Antibody mutations against a pyrin domain-containing protein

The starting design is an antibody Fv that sits against a largely helical face of a pyrin domain-containing protein from Percomorphaceae and reaches its N-terminal loop. All structures and binding outcomes here are computed predictions, not measurements.

Target sequence: MPPNTIRKALADTLEDLSKRDFEKFCHEILDRREEPRIRRNRLEGKNYLDVVDVLVCTFTESKALQVTVETLRQIDCNEDADALGEITVYISASI

Starting design: VH: QVQLQESGPGLVKPSQTLSLTCSFSGFSLSLVGQGVGWIRQPSGKGLEWLAYIDHKGEKYYNPSLKSRLTISKDTSKNQVSLKITSVTAADTAVYFCARLLPNILDYWGQGTLVTVSS VL: DIQMTQSTSSLSASVGDRVTITCRASQRIYNRLAWYQQKPGKAVKLLIYYAKHLQSGVPSRFSGSGSGTDYTLTISSLQQEDFATYFCQQHYTNSLTFGQGTKLEIK

Predicted starting complex, target first:
Amino acid sequence: MPPNTIRKALADTLEDLSKRDFEKFCHEILDRREEPRIRRNRLEGKNYLDVVDVLVCTFTESKALQVTVETLRQIDCNEDADALGEITVYISASI
Amino acid sequence: QVQLQESGPGLVKPSQTLSLTCSFSGFSLSLVGQGVGWIRQPSGKGLEWLAYIDHKGEKYYNPSLKSRLTISKDTSKNQVSLKITSVTAADTAVYFCARLLPNILDYWGQGTLVTVSS
Amino acid sequence: DIQMTQSTSSLSASVGDRVTITCRASQRIYNRLAWYQQKPGKAVKLLIYYAKHLQSGVPSRFSGSGSGTDYTLTISSLQQEDFATYFCQQHYTNSLTFGQGTKLEIK
Repeated sequence: MPPNTIRKALADTLEDLSKRDFEKFCHEILDRREEPRIRRNRLEGKNYLDVVDVLVCTFTESKALQVTVETLRQIDCNEDADALGEITVYISASI
Repeated sequence: QVQLQESGPGLVKPSQTLSLTCSFSGFSLSLVGQGVGWIRQPSGKGLEWLAYIDHKGEKYYNPSLKSRLTISKDTSKNQVSLKITSVTAADTAVYFCARLLPNILDYWGQGTLVTVSS
Repeated sequence: DIQMTQSTSSLSASVGDRVTITCRASQRIYNRLAWYQQKPGKAVKLLIYYAKHLQSGVPSRFSGSGSGTDYTLTISSLQQEDFATYFCQQHYTNSLTFGQGTKLEIK
């Protein structure tokens, strides 16, 4: 089922990453210098659903989307970043 | 950049299986939110959705035709296939494939005519 | 299934006219309504999604409106290239359904 919310789109995106790319994603999130920062213990050892929860709780849905797209590009997951950006244009139009 | 093209047999005899292939470029079914669907249009009539398959491999079928339809994908080849069993003259139509994102058909192929005739 | 009804099967108009095409859903679809343009020999083109959002590359003379069960596509000043058949489609459920189409003809 295609995602119809930002949260579902984030979850599907992170679920589809390889184990290596997911680890790179989490490391890049922890390396962010811009506030709010996420503490290591909130991401270390967490599955993709937990990471989505942390992102949305920390940033809100729209900012979590921006951070996710930016982070995917930073780890060279550019096709995933493009696809996530594209579907959320349609999701955002629903508001 | 997104492009889809249908290929099919042109002519099929009654009771046979109709096989269609959608070849696409400019996106991949390995990516979030991507899907491909099939729509048909009998001459002078409206559009009828047949089936779609999403990036997770989940399949959705028009309930009125479900027993006769099989959709599948080959992600590495950027192809989606549809089979329709036990065809009759009522299956004569132009067949389109299109990208879904999400449930919106944002890019369509030009369509391929399939005629069911003895 | 949600039935989509376009009550007008064909409509005659002249270049420069303001044209309105209507679409009715059998239940509320919460603005999950798309409009498509079909011309012979060409790929079907998405015009409008979420009732009123213009797809990239579609001329601004196209607009959509409506809510609940009643939706409209408006062409503010009809151009020669706009003579085509127009379909609505609900995108609220996973069982995609289309209106019967409205053919816009030159007069």

Binder residues carry H: for the heavy chain or L: for the light chain, and target residues have no prefix. Numbering is sequential along each chain.

In CDR-H1, H:L31 and H:V32 rest on the helical surface around A83. CDR-H2 hydrogen-bonds to the M1 backbone and D16, and forms salt bridges with D12 and E15. CDR-H3 covers E86, I87 and Y90, while the light chain meets Y90, A93 and S94.

Each step mutates the current lead, meaning the best design so far, and is compared with it. Mutations carry forward only when predicted binding improves.

Step 1. Which direction does the predicted affinity move with L:Y50W and L:H53T? It stays about where it is. In CDR-L2, L:Y50 lies against Y90, A93 and S94, whereas tryptophan hydrogen-bonds to the Y90 backbone and meets I91, S92 and A93. Threonine gives up the histidine's contact with A93, and some heavy-chain packing also lapses. Gains and losses may cancel.

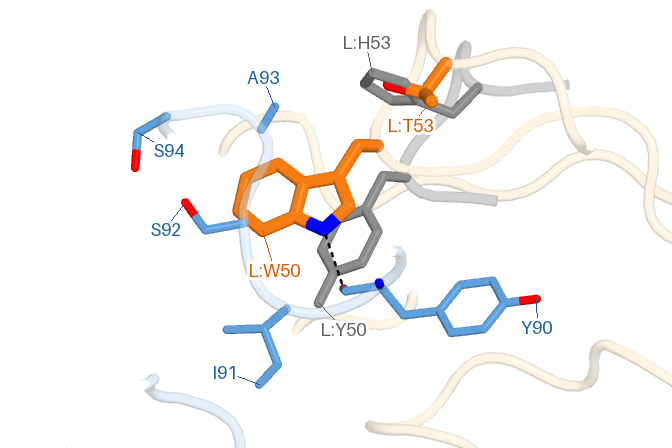
L:Y50W and L:H53T beside target residues Y90 to S94, with old side chains gray, new ones orange and target residues blue. These views use one predicted model apiece and draw its polar contacts as dashes; a bond that most other predictions lack is treated as absent in the text.

Step 2. What is the predicted consequence of L:Y49F for target engagement? Probably no change. This framework residue rests against Y90 and A93 as either tyrosine or phenylalanine. The mutation removes only a hydroxyl, which suggests that the ring supplies the contact.

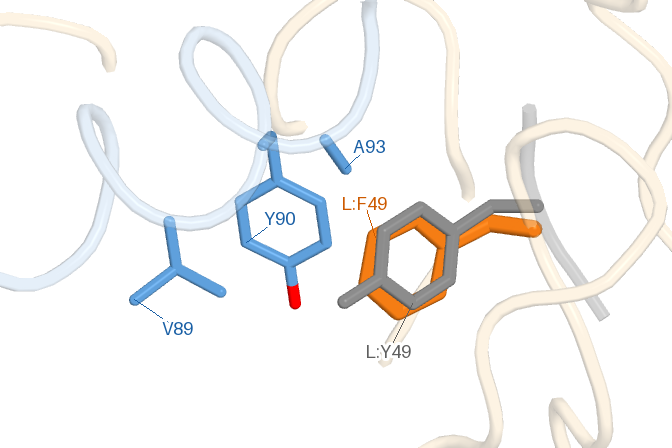
L:Y49F with target residues V89, Y90 and A93.

Step 3. Is the H:D54M variant expected to retain, exceed or fall short of the current lead's binding? It should retain it. In CDR-H2, aspartate's hydrogen bond to the M1 backbone gives way to methionine packing against P2. Nearby, H:K56 switches its salt bridge from D12 to D16, while H:P102 loses touch with P2 and Y90. The interface seems to rearrange without net benefit.

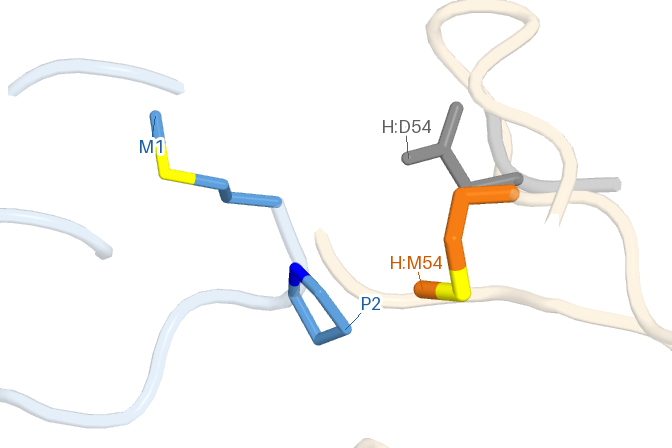
H:D54M with target residues M1 and P2.

Step 4. Can H:Y60N with H:P102E be regarded as beneficial for engagement? No, the pair is predicted to be detrimental. In the current lead, H:Y60 of CDR-H2 hydrogen-bonds to the M1 backbone, and H:P102 of CDR-H3 lies against P2 and Y90. The variant cannot be placed reliably, so its contacts are unknown. A carboxylate may suit that largely nonpolar patch poorly, but neither mutation is tested alone.

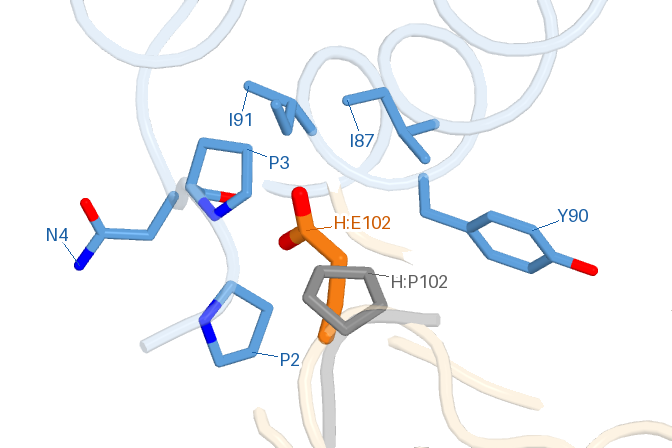
H:P102E, overlaid on the earlier design's pose, with target residues including P2, I87 and Y90.

Step 5. After H:R99S, how well is this binder expected to bind? Probably less well than before. H:R99, in CDR-H3, forms a salt bridge with E86. No dependable pose emerges for the variant, but serine has neither arginine's charge nor its reach, so losing that pairing is a likely cause.

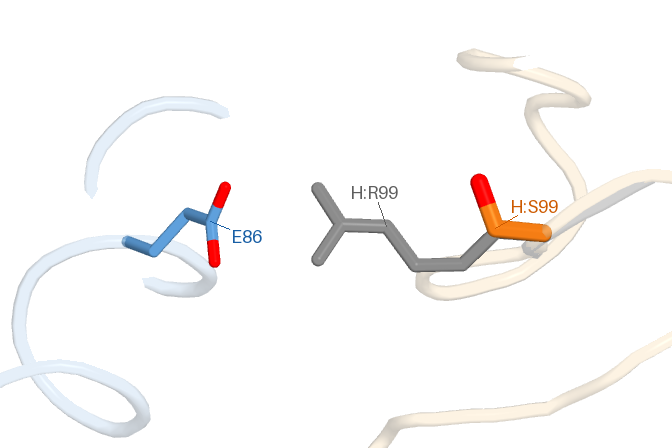
H:R99S, overlaid on the earlier design's pose, with target residue E86.

Step 6. Is the H:L101F variant modelled as a stronger or weaker binder than the current lead? Neither, it is about on par. At this CDR-H3 position, leucine and phenylalanine both cover E86, I87 and Y90. H:P102 gains contact with I87, and L:R32 a hydrogen bond to the S94 backbone, without evident benefit. Leucine apparently provides enough nonpolar surface already.

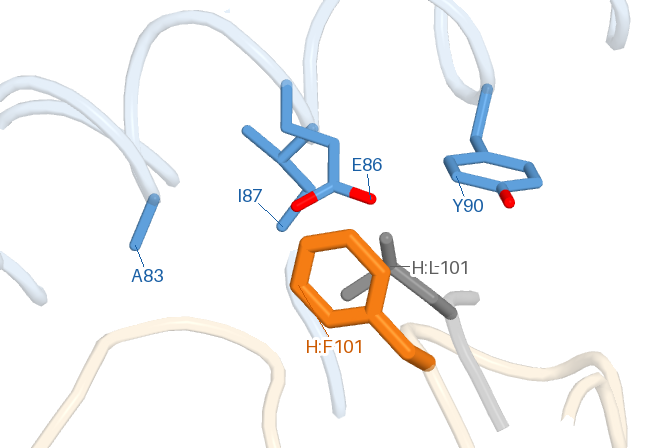
H:L101F with target residues A83, E86, I87 and Y90.

Step 7. Which way does the computed affinity move with H:G33I? Downward. This CDR-H1 glycine only grazes P2, P3 and I87, and the variant's position on the target is uncertain. A branched side chain may crowd the interface, or the loop may need a backbone shape that glycine adopts more easily.

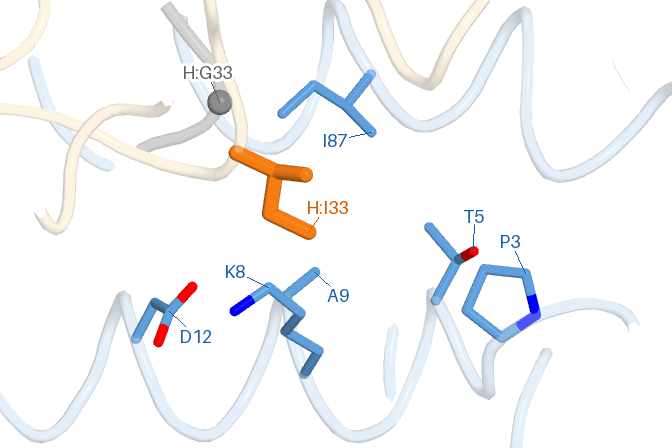
H:G33I with target residues including P3, A9, D12 and I87.

Step 8. What is H:L101I predicted to do to target engagement? Probably nothing appreciable. Isoleucine keeps leucine's contacts with E86, I87 and Y90. Together with the phenylalanine variant, this suggests that the position accepts hydrophobic side chains of quite different shapes.

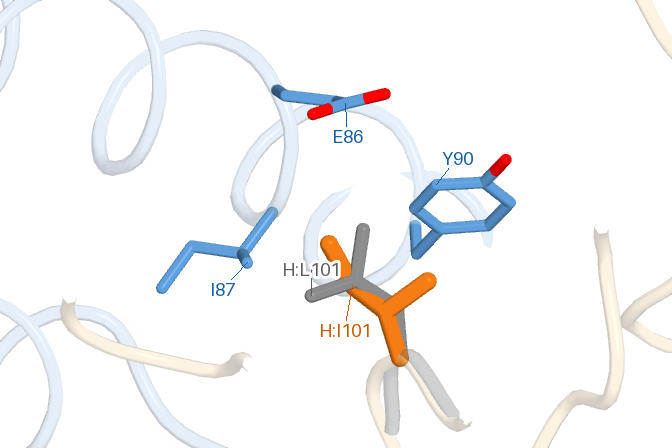
H:L101I with target residues E86, I87 and Y90.

Step 9. Does the variant with H:R99L and H:D106T retain, exceed or fall short of the current lead's predicted binding? It falls short. In CDR-H3, H:R99 pairs with E86, while H:D106 hydrogen-bonds to Y90 and holds a negative charge near E86. The variant has no trustworthy pose. Losing the arginine could explain the result, as in step 5, but threonine's own effect cannot be separated out.

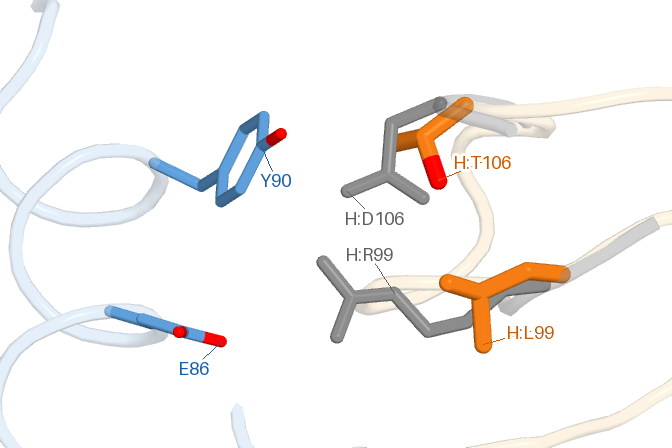
H:R99L and H:D106T with target residues E86 and Y90.

Step 10. Can H:Y52D be considered helpful for engaging the target? No, it is modelled as detrimental. The CDR-H2 tyrosine only brushes P2, and the variant's placement is unresolved, so contacts do not explain the loss. The ring may support the surrounding loops in a way that a small, charged side chain cannot.

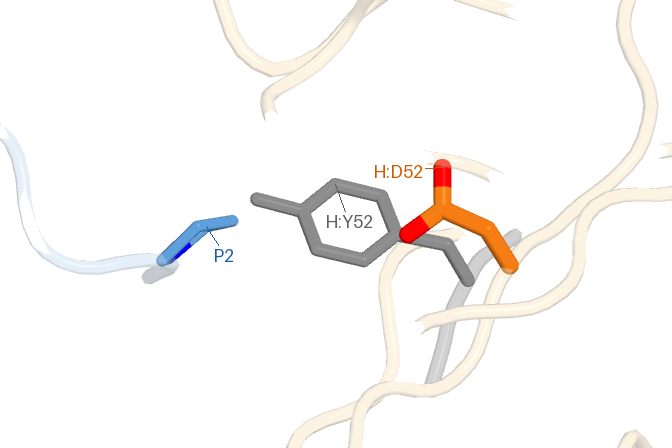
H:Y52D with target residue P2.

Step 11. After L:N94W, how well is the antibody predicted to bind? Probably about as well as before. This CDR-L3 asparagine has only glancing contact with M1, and tryptophan finds no lasting partner on the target. The extra bulk seems to go unused at this edge of the interface.

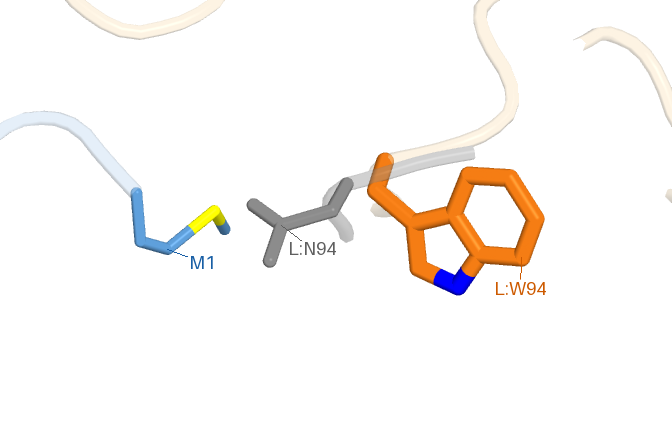
L:N94W with target residue M1.

Step 12. Is the L:N94S variant expected to be a stronger or weaker binder than the current lead? Neither, the two are about level. Serine also makes no consistent contact in place of asparagine's faint one with M1. With large and small replacements faring alike, this side chain appears to contribute little, and the starting design remains the current lead.

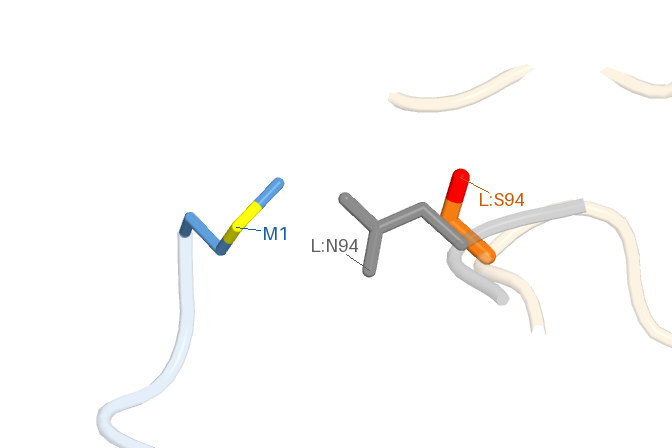
L:N94S with target residue M1.

Step 13. In which direction do H:P102L and H:D106N move the predicted affinity? Upward, by a large margin, and the variant becomes the current lead. Leucine lies against Y90, where proline meets both P2 and Y90. Asparagine keeps aspartate's hydrogen bond to Y90 while removing the negative charge beside E86. The gain comes despite lost hydrogen bonds from H:H55 to D16 and from H:E58 to the M1 backbone. Relief of repulsion and a better nonpolar fit are both plausible, but neither mutation can be credited alone.

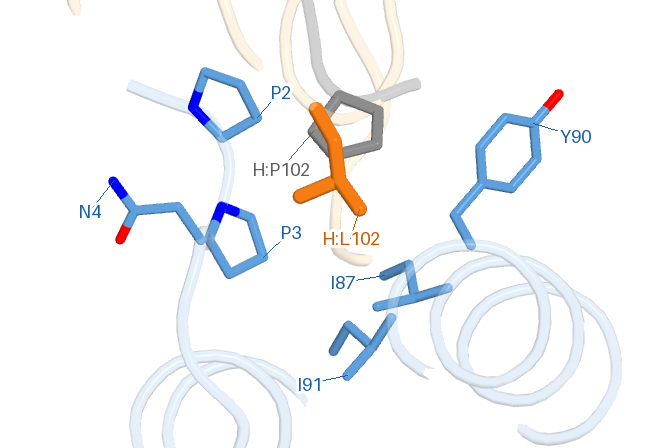
H:P102L with target residues including P2, I87, Y90 and I91.

Step 14. What consequence is predicted for H:L100Q? Probably stronger engagement, so the mutation joins the current lead. Neither leucine nor glutamine at this CDR-H3 position stays in contact with the target. Elsewhere, H:L102 reaches I87, H:V32 shifts from I87 to P3, and H:E58 regains its hydrogen bond to the M1 backbone. The effect is presumably indirect, perhaps through the way the loop is seated.

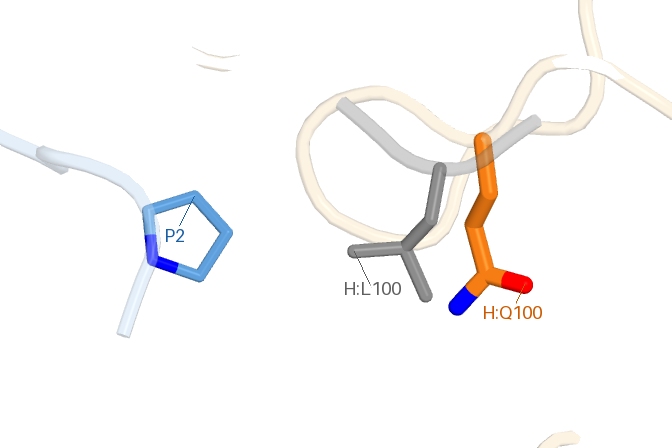
H:L100Q with target residue P2.

Step 15. Does the L:Y30S variant retain, exceed or fall short of the current lead's computed binding? It retains it, and the mutation is not carried forward. Neither tyrosine nor serine at this CDR-L1 position has a persistent target contact, so removing the ring probably takes nothing from the interface.

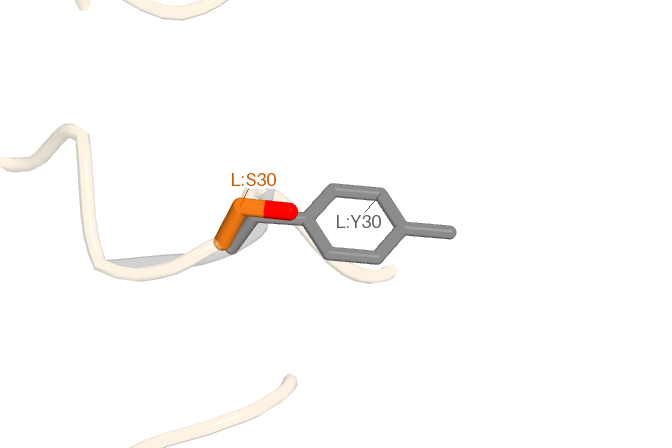
L:Y30S, with no target residue close enough to be drawn.

Step 16. Can H:H55N be regarded as beneficial for engagement? Yes, it is predicted to help, and it enters the current lead. By this stage the CDR-H2 histidine only skims D12 and D16, and asparagine skims D16 alone. A smaller polar side chain may sit more comfortably beside this acidic patch, but the contacts do not explain the gain.

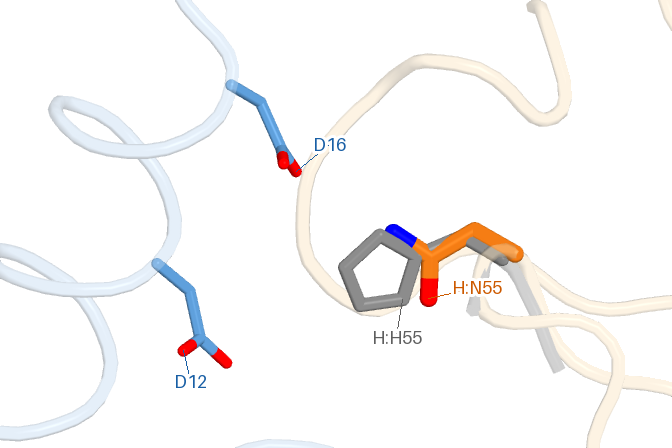
H:H55N with target residues D12 and D16.

Step 17. After H:G33V, how well is this binder expected to bind? Probably far less well than before. Where glycine just grazes P2, P3 and I87, valine presses against A9 and I87. Its neighbour H:V32 trades P3 for A9, D12 and I87, while H:L102 loses I87 and H:E58 loses its bond to M1. As with isoleucine in step 7, a branched side chain may disturb the fit of the loop, and the new contacts evidently do not compensate.

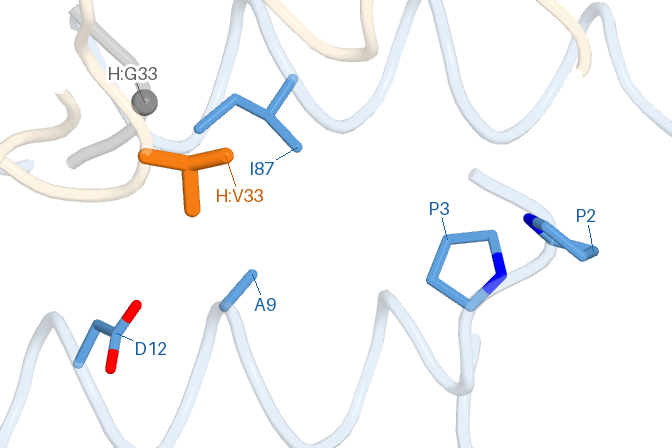
H:G33V with target residues P2, P3, A9, D12 and I87.

Step 18. Is the variant with H:Y60I and H:I104M predicted to be a stronger or weaker binder than the current lead? Neither, it is about on par, and the pair is not kept. Isoleucine gives up the tyrosine's packing against M1, while methionine in CDR-H3 preserves the contact of H:I104 with Y90. The tyrosine's contact looks dispensable, although the mutations could offset each other.

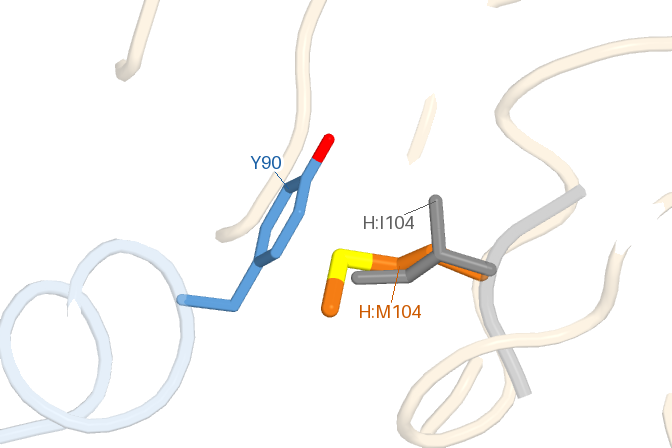
H:I104M with target residue Y90.

The best design overall is the variant from step 16, which carries H:H55N, H:L100Q, H:P102L and H:D106N. Its predicted binding is far better than that of the starting design, and its interface is modelled with moderate confidence.

Final design: VH: QVQLQESGPGLVKPSQTLSLTCSFSGFSLSLVGQGVGWIRQPSGKGLEWLAYIDNKGEKYYNPSLKSRLTISKDTSKNQVSLKITSVTAADTAVYFCARQLLNILNYWGQGTLVTVSS VL: DIQMTQSTSSLSASVGDRVTITCRASQRIYNRLAWYQQKPGKAVKLLIYYAKHLQSGVPSRFSGSGSGTDYTLTISSLQQEDFATYFCQQHYTNSLTFGQGTKLEIK

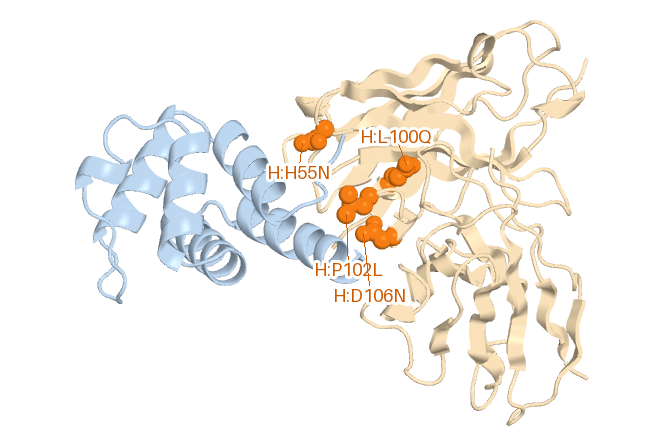
The whole final complex, with the target pale blue, the binder pale orange and the side chains that differ from the start as orange spheres.

The predictions favor a binder that covers I87 and Y90 with nonpolar side chains and complements the charge of neighbouring E86. That means arginine at H:99 for the salt bridge, and leucine at H:102 together with neutral asparagine at H:106. In the final model, H:L102 contacts P2, I87, Y90 and I91, and H:N106 hydrogen-bonds to E86 and Y90. Leucine, isoleucine and phenylalanine serve about equally at H:101. Hydrophobic H:I104 and aromatic rings at L:49 and L:50 extend the coverage from Y90 toward S94.

Around this core, H:L31 and H:V32 cover the A83 region, H:K56 pairs with E15 and D16, and H:E58 holds the M1 backbone. The predictions also favor asparagine at H:55 and glutamine at H:100, though neither makes substantial target contact, and they show no preference among the residues tried at L:30 or L:94. They argue against removing the arginine at H:99, replacing H:Y52 with aspartate, combining H:Y60N with H:P102E, and putting a branched side chain in place of H:G33.